User: The target is adenosine 5'-monophosphoramidase hnt1 from Schizosaccharomyces pombe: MSCIFCKIVKGDIPCVKLAETALSLAFLDIAPTSKGHALVIPKEHAAKMHELSDESCADILPLVKKVTKAIGPENYNVLQNNGRIAHQFVDHVHFHIIPKPNEEYGLGVGWPSYPISPEEIKALGEEISSKIK

The starting design is a 92-residue minibinder: SRELREIRRLIEELRRAARRGASREELMRLARELAELAKRVFSDPDAENAGANHYMLPLIQSIEMAAERGDSRAVELYADMFYFVFMSFYGQ

What is the site like?

Reply: It is largely hydrophobic. Binder helix 3 meets target Ile4, Phe5, Ile30, Ala31 and Phe89, while helix 4 lies against target Ser2, Ile4, Lys7, Ile13 and Pro14. All structures and outcomes here are predictions, so experiments could disagree.

User: What's the binding outcome of isoleucine in place of binder Gly51?

Reply: A large predicted reduction. Gly51 in helix 3 just grazes target Phe89 and Val90, and with isoleucine the binder has no reliable placement. There is probably no room for a branched side chain.

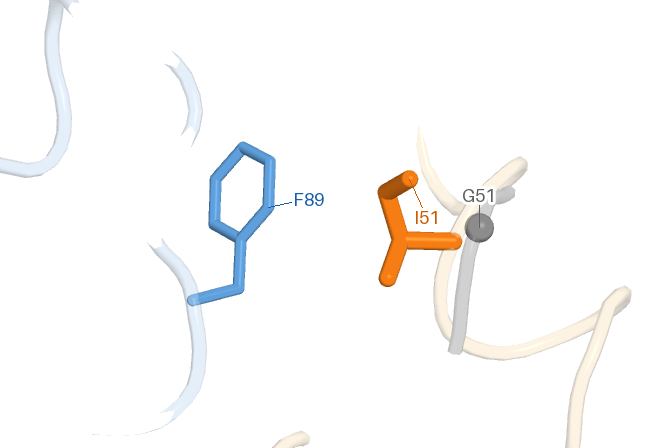
Isoleucine in place of Gly51 near target Phe89, with the old binder overlaid on the new pose (old residue gray, new orange, target blue). Here and below, any dashes link polar atoms that lie close in one sampled model; the description keeps to bonds found in a majority of the models.

User: Are leucine in place of Pro58 and glutamine in place of Ser62 expected to increase affinity?

Reply: Yes, a large increase is expected, making this candidate the current lead. Leu58 rests on target Ala31 as proline did, while Gln62 adds a hydrogen bond to the target's Ile30 backbone. Removing proline may also steady helix 3, but neither mutation can be credited alone.

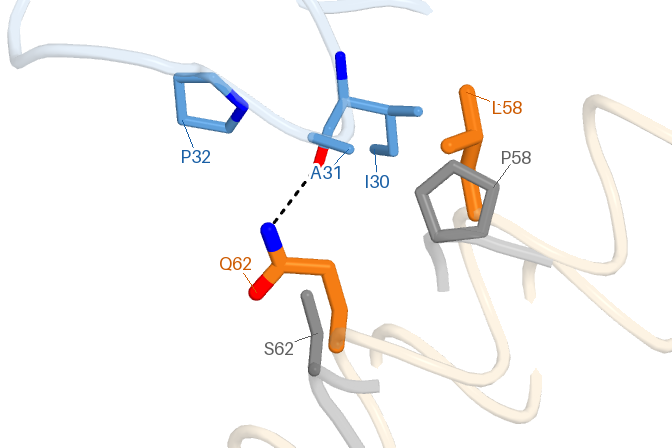
Leucine in place of Pro58 and glutamine in place of Ser62, with target Ile30, Ala31 and Pro32.

User: Does threonine in place of Met81 gain or lose affinity against the current lead?

Reply: Neither; predicted affinity is conserved, and Met81 stays. Threonine gives up this helix 4 position's contact with target Pro14, though new contacts elsewhere may compensate.

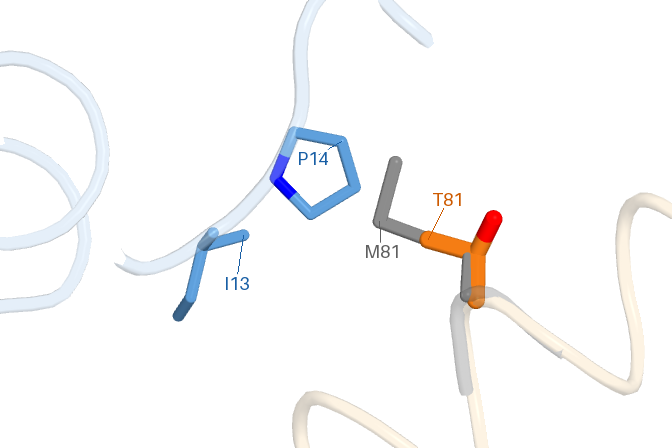
Threonine in place of Met81, with target Ile13 and Pro14.

User: What's the outcome of tryptophan in place of binder Phe89?

Reply: A predicted reduction. In helix 4, phenylalanine sits against target Ser2, Ile4 and Lys7. Tryptophan also reaches target Cys3 and Ile13 and hydrogen-bonds to Ser2, but binder Pro45 loses its backbone hydrogen bond to target Arg84. The larger ring may shift the binder.

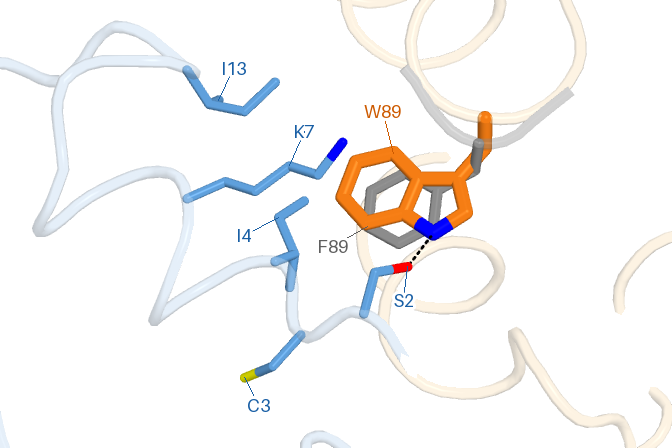
Tryptophan in place of binder Phe89, with target Ser2, Cys3, Ile4, Lys7 and Ile13.

User: Is methionine in place of binder Phe89 expected to increase affinity?

Reply: No; a decrease is expected, so phenylalanine stays. Methionine keeps target Ser2 and Lys7 but loses Ile4, suggesting that a flexible chain fills this spot less well.

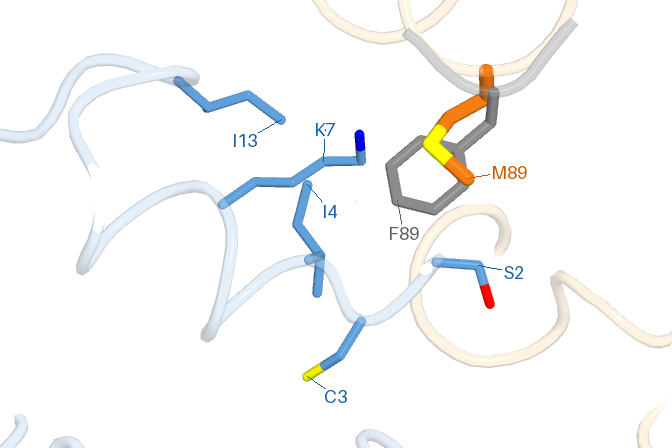
Methionine in place of binder Phe89, with target Ser2, Ile4 and Lys7.

User: Explain whether valine in place of Leu59 with tryptophan in place of Val85 gains or loses affinity.

Reply: It loses much predicted affinity. Position 59 still touches target Ile30, and Trp85 extends beyond valine's partners, target Ile4 and Ile13, to reach it too. Binder Gln62 loses its hydrogen bond there. Crowding is plausible, though the shorter Val59 could also contribute.

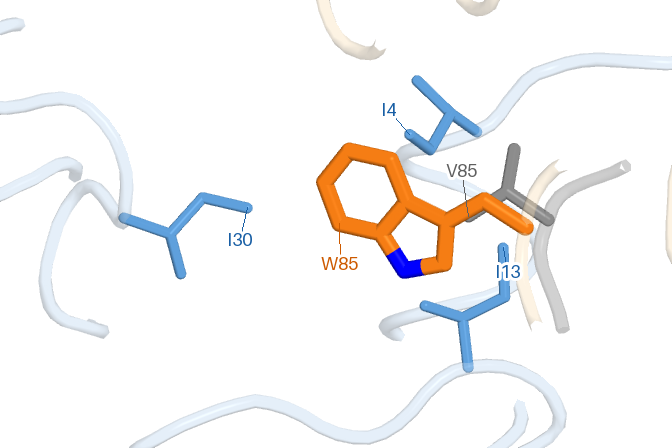
Tryptophan in place of Val85, with target Ile4, Ile13 and Ile30.

User: What does alanine in place of Phe84 do to binding?

Reply: It gives a predicted improvement and joins the current lead. Phenylalanine leans on target Pro14, which alanine only brushes, while binder Ser88 gains a hydrogen bond to target Lys7. Less bulk may let helix 4 settle better.

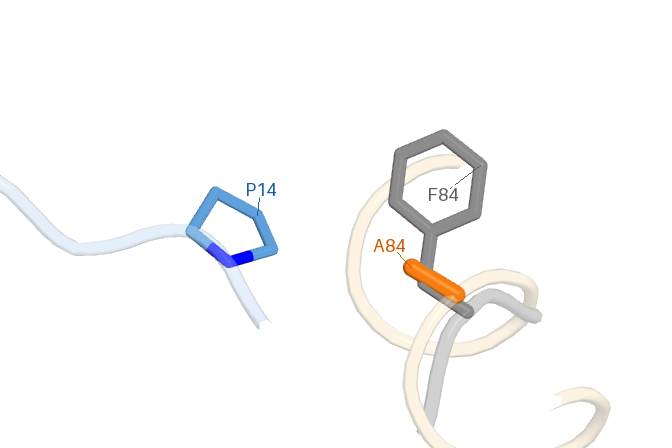
Alanine in place of Phe84, with target Pro14.

User: Should tyrosine in place of His54 increase affinity?

Reply: No; no real change is expected, and His54 stays. Both rings lie against target Phe89 from helix 3, so either seems to suit that aromatic neighbor.

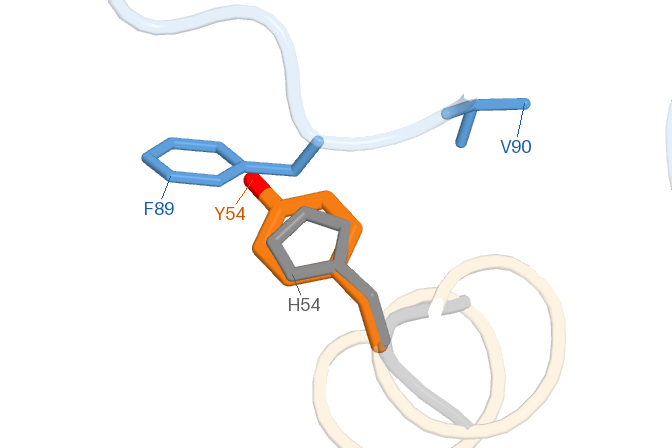
Tyrosine in place of His54, with target Phe89 and Val90.

User: Does valine in place of Asn49 gain or lose affinity?

Reply: Neither; modelled affinity holds, and Asn49 remains. This loop asparagine has no consistent target partner, and valine only skims target Ser2, probably burying little surface.

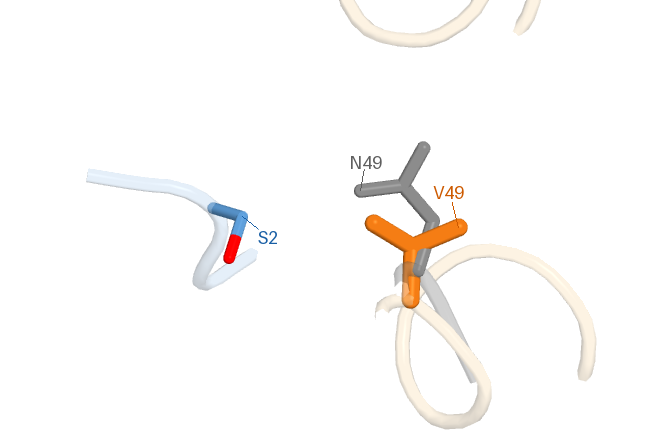
Valine in place of Asn49, with target Ser2.

User: What's the outcome of glutamate in place of Ser88?

Reply: No meaningful shift is predicted, so serine stays. Its hydrogen bond to target Lys7 becomes a salt bridge, but glutamate also approaches target Asp12, whose like charge may cancel the benefit.

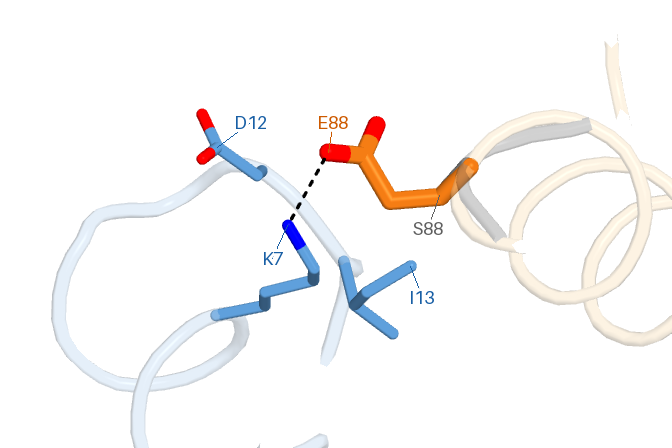
Glutamate in place of Ser88, with target Lys7, Asp12 and Ile13.

User: Are methionine in place of Gln62 and arginine in place of Met87 expected to raise affinity?

Reply: No; little change is expected, and neither is kept. Met62 trades the hydrogen bond to target Ile30 for packing against Ala31, perhaps an even exchange. Position 87 makes no lasting target contact either way.

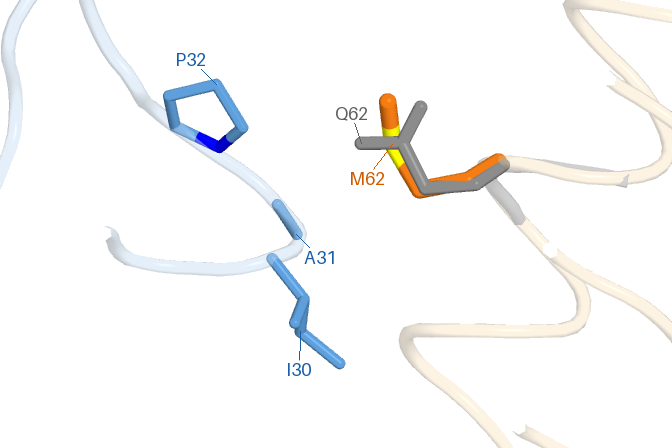
Methionine in place of Gln62, with target Ile30, Ala31 and Pro32.

User: Does methionine in place of Gln62 gain or lose affinity when paired with isoleucine in place of Val85?

Reply: Neither; computed affinity is conserved, and the current lead stands. Met62 makes the same trade, while Ile85 covers target Ile4 and Ile13 as valine does, consistent with their similar branched shapes.

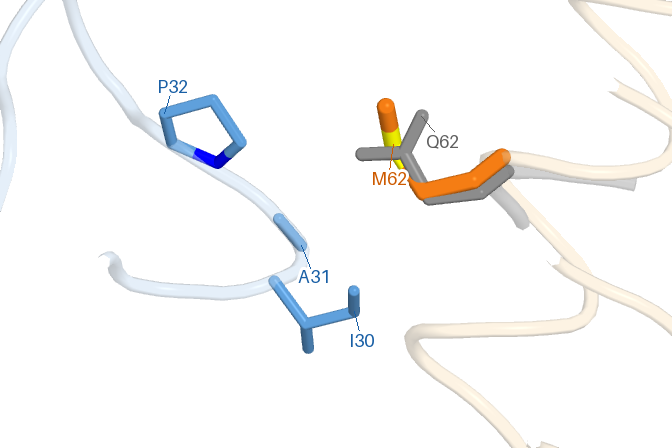
Methionine in place of Gln62 in this candidate, with target Ile30, Ala31 and Pro32.

User: What's the binding outcome of phenylalanine in place of Leu77?

Reply: A predicted improvement, carried into the current lead. Leu77 in helix 4 has no stable target contact, whereas the ring just reaches target Val16. So light a touch doesn't fully explain the gain.

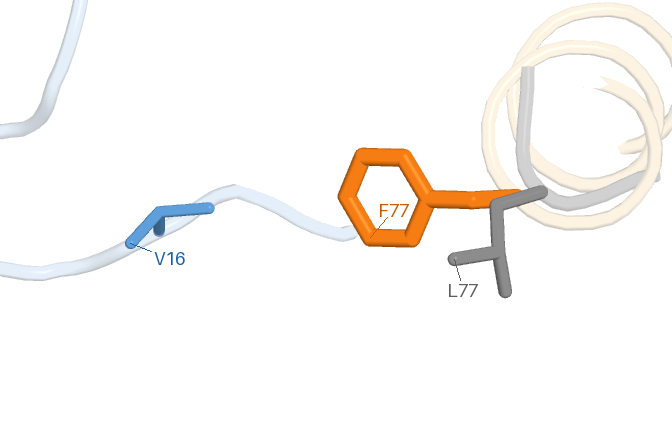
Phenylalanine in place of Leu77, with target Val16.

User: Is tyrosine in place of Ala50 expected to increase affinity?

Reply: No; it is expected to stay level, and Ala50 remains. Tyrosine reaches from helix 3 to target Arg84 and Phe89, which alanine doesn't engage. Binder Pro45 loses its packing against Arg84, possibly offsetting that.

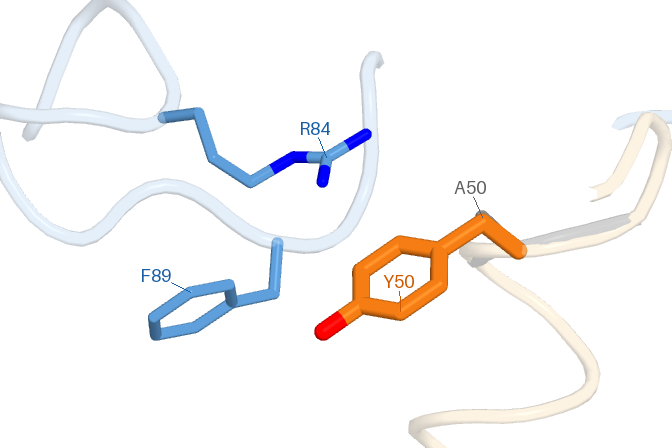
Tyrosine in place of Ala50, with target Arg84 and Phe89.

User: Explain whether glutamate in place of Pro45 gains or loses affinity.

Reply: Neither, by prediction, so proline stays. This loop position swaps packing against target Arg84 for a salt bridge and a backbone hydrogen bond. Competition from water may limit their value.

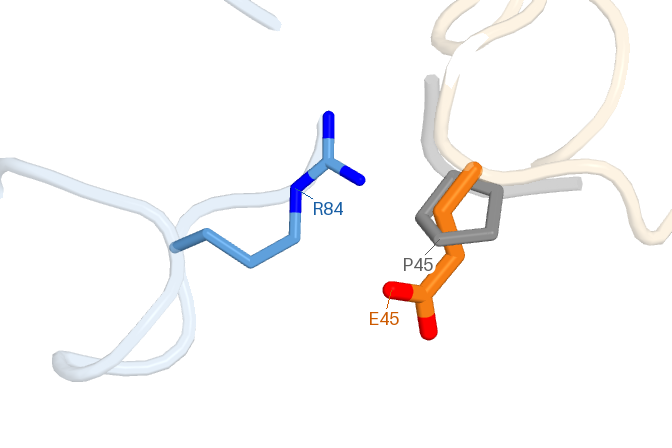
Glutamate in place of Pro45, with target Arg84.

User: What's the outcome of isoleucine in place of both His54 and Val85?

Reply: A large predicted reduction. Both positions keep their partners, but binder Tyr55 loses target Phe5 and binder Pro45 loses target Arg84. Ile85 is tolerated alongside Met62, so suspicion falls on losing the ring at 54, although no candidate isolates that mutation.

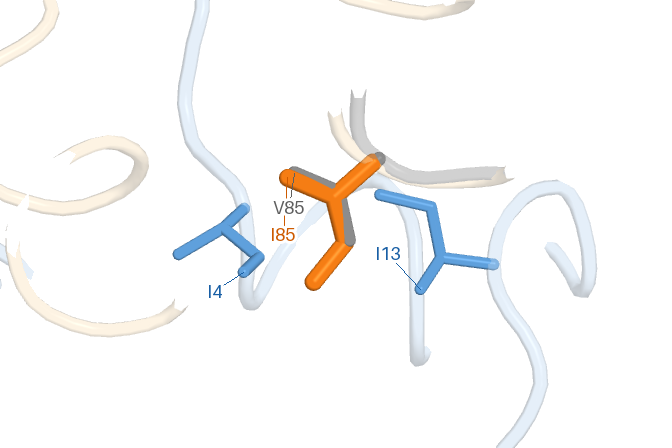
Isoleucine in place of Val85, with target Ile4 and Ile13.

User: Should methionine in place of Val85 with leucine in place of Ser88 increase affinity?

Reply: No; a large decrease is expected. Met85 still meets target Ile4 and Ile13, but Leu88 cannot make serine's hydrogen bond to target Lys7, and binder Met81 leaves target Ile30. Added bulk, lost polarity or both could be responsible.

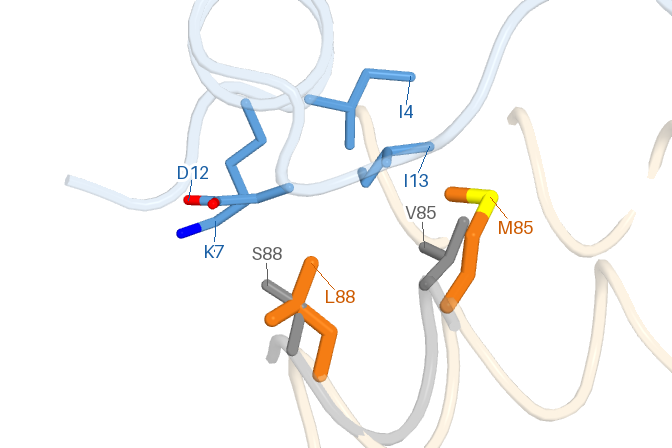
Methionine in place of Val85 and leucine in place of Ser88, with target Ile4, Lys7, Asp12 and Ile13.

User: Does tryptophan in place of Ala84 gain or lose affinity?

Reply: It loses predicted affinity. Tryptophan presses on target Ile13 and Pro14, which alanine scarcely reaches, and hydrogen-bonds to the target's Asp12 backbone. However, binder Tyr55, Met81 and Ser88 lose interactions with target Phe5, Ile30 and Lys7, respectively. Bulk here again appears to unsettle the wider interface.

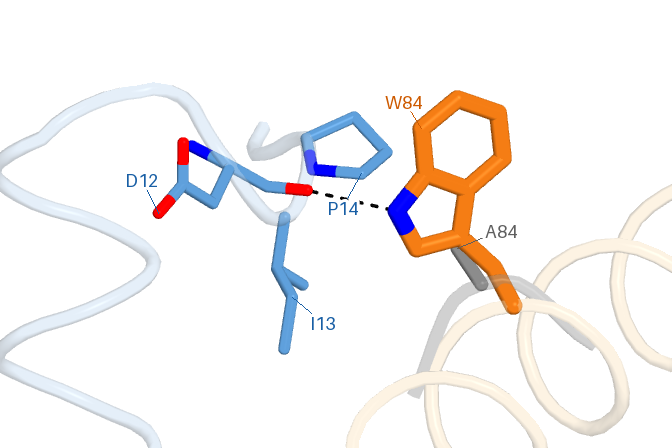
Tryptophan in place of Ala84, with target Asp12, Ile13 and Pro14.

User: Which candidate is best overall?

Reply: The one carrying Leu58, Gln62, Phe77 and Ala84, which is predicted to bind far better than the start and has a confidently modelled interface: SRELREIRRLIEELRRAARRGASREELMRLARELAELAKRVFSDPDAENAGANHYMLLLIQQIEMAAERGDSRAVEFYADMFYAVFMSFYGQ

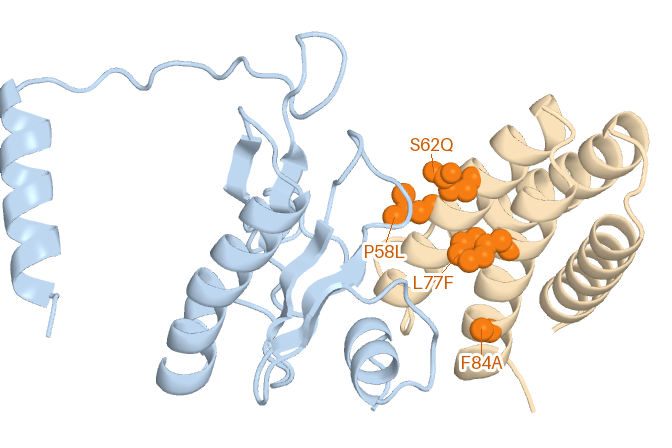
The final complex, with the target pale blue, the binder pale orange and side chains that differ from the start as orange spheres.

User: What does this target want from a binder?

Reply: The predictions favor a closely fitted hydrophobic face. On binder helix 3, that means a ring at 54 against target Phe89, Tyr55 across target Ile4, Phe5 and Ile30, and leucines at 58 and 59 against target Ala31 and Ile30. Glutamine or methionine appears to serve at 62.

On helix 4, they favor phenylalanine at 77 and 89, alanine at 84, a compact branched residue at 85 against target Ile4 and Ile13, and probably a polar residue at 88 beside target Lys7.

They argue against bulk at binder positions 51 and 84, and possibly 85, and against tryptophan or methionine at 89. Extra salt bridges bring no predicted gain, and larger side chains can add contacts while worsening the predicted fit.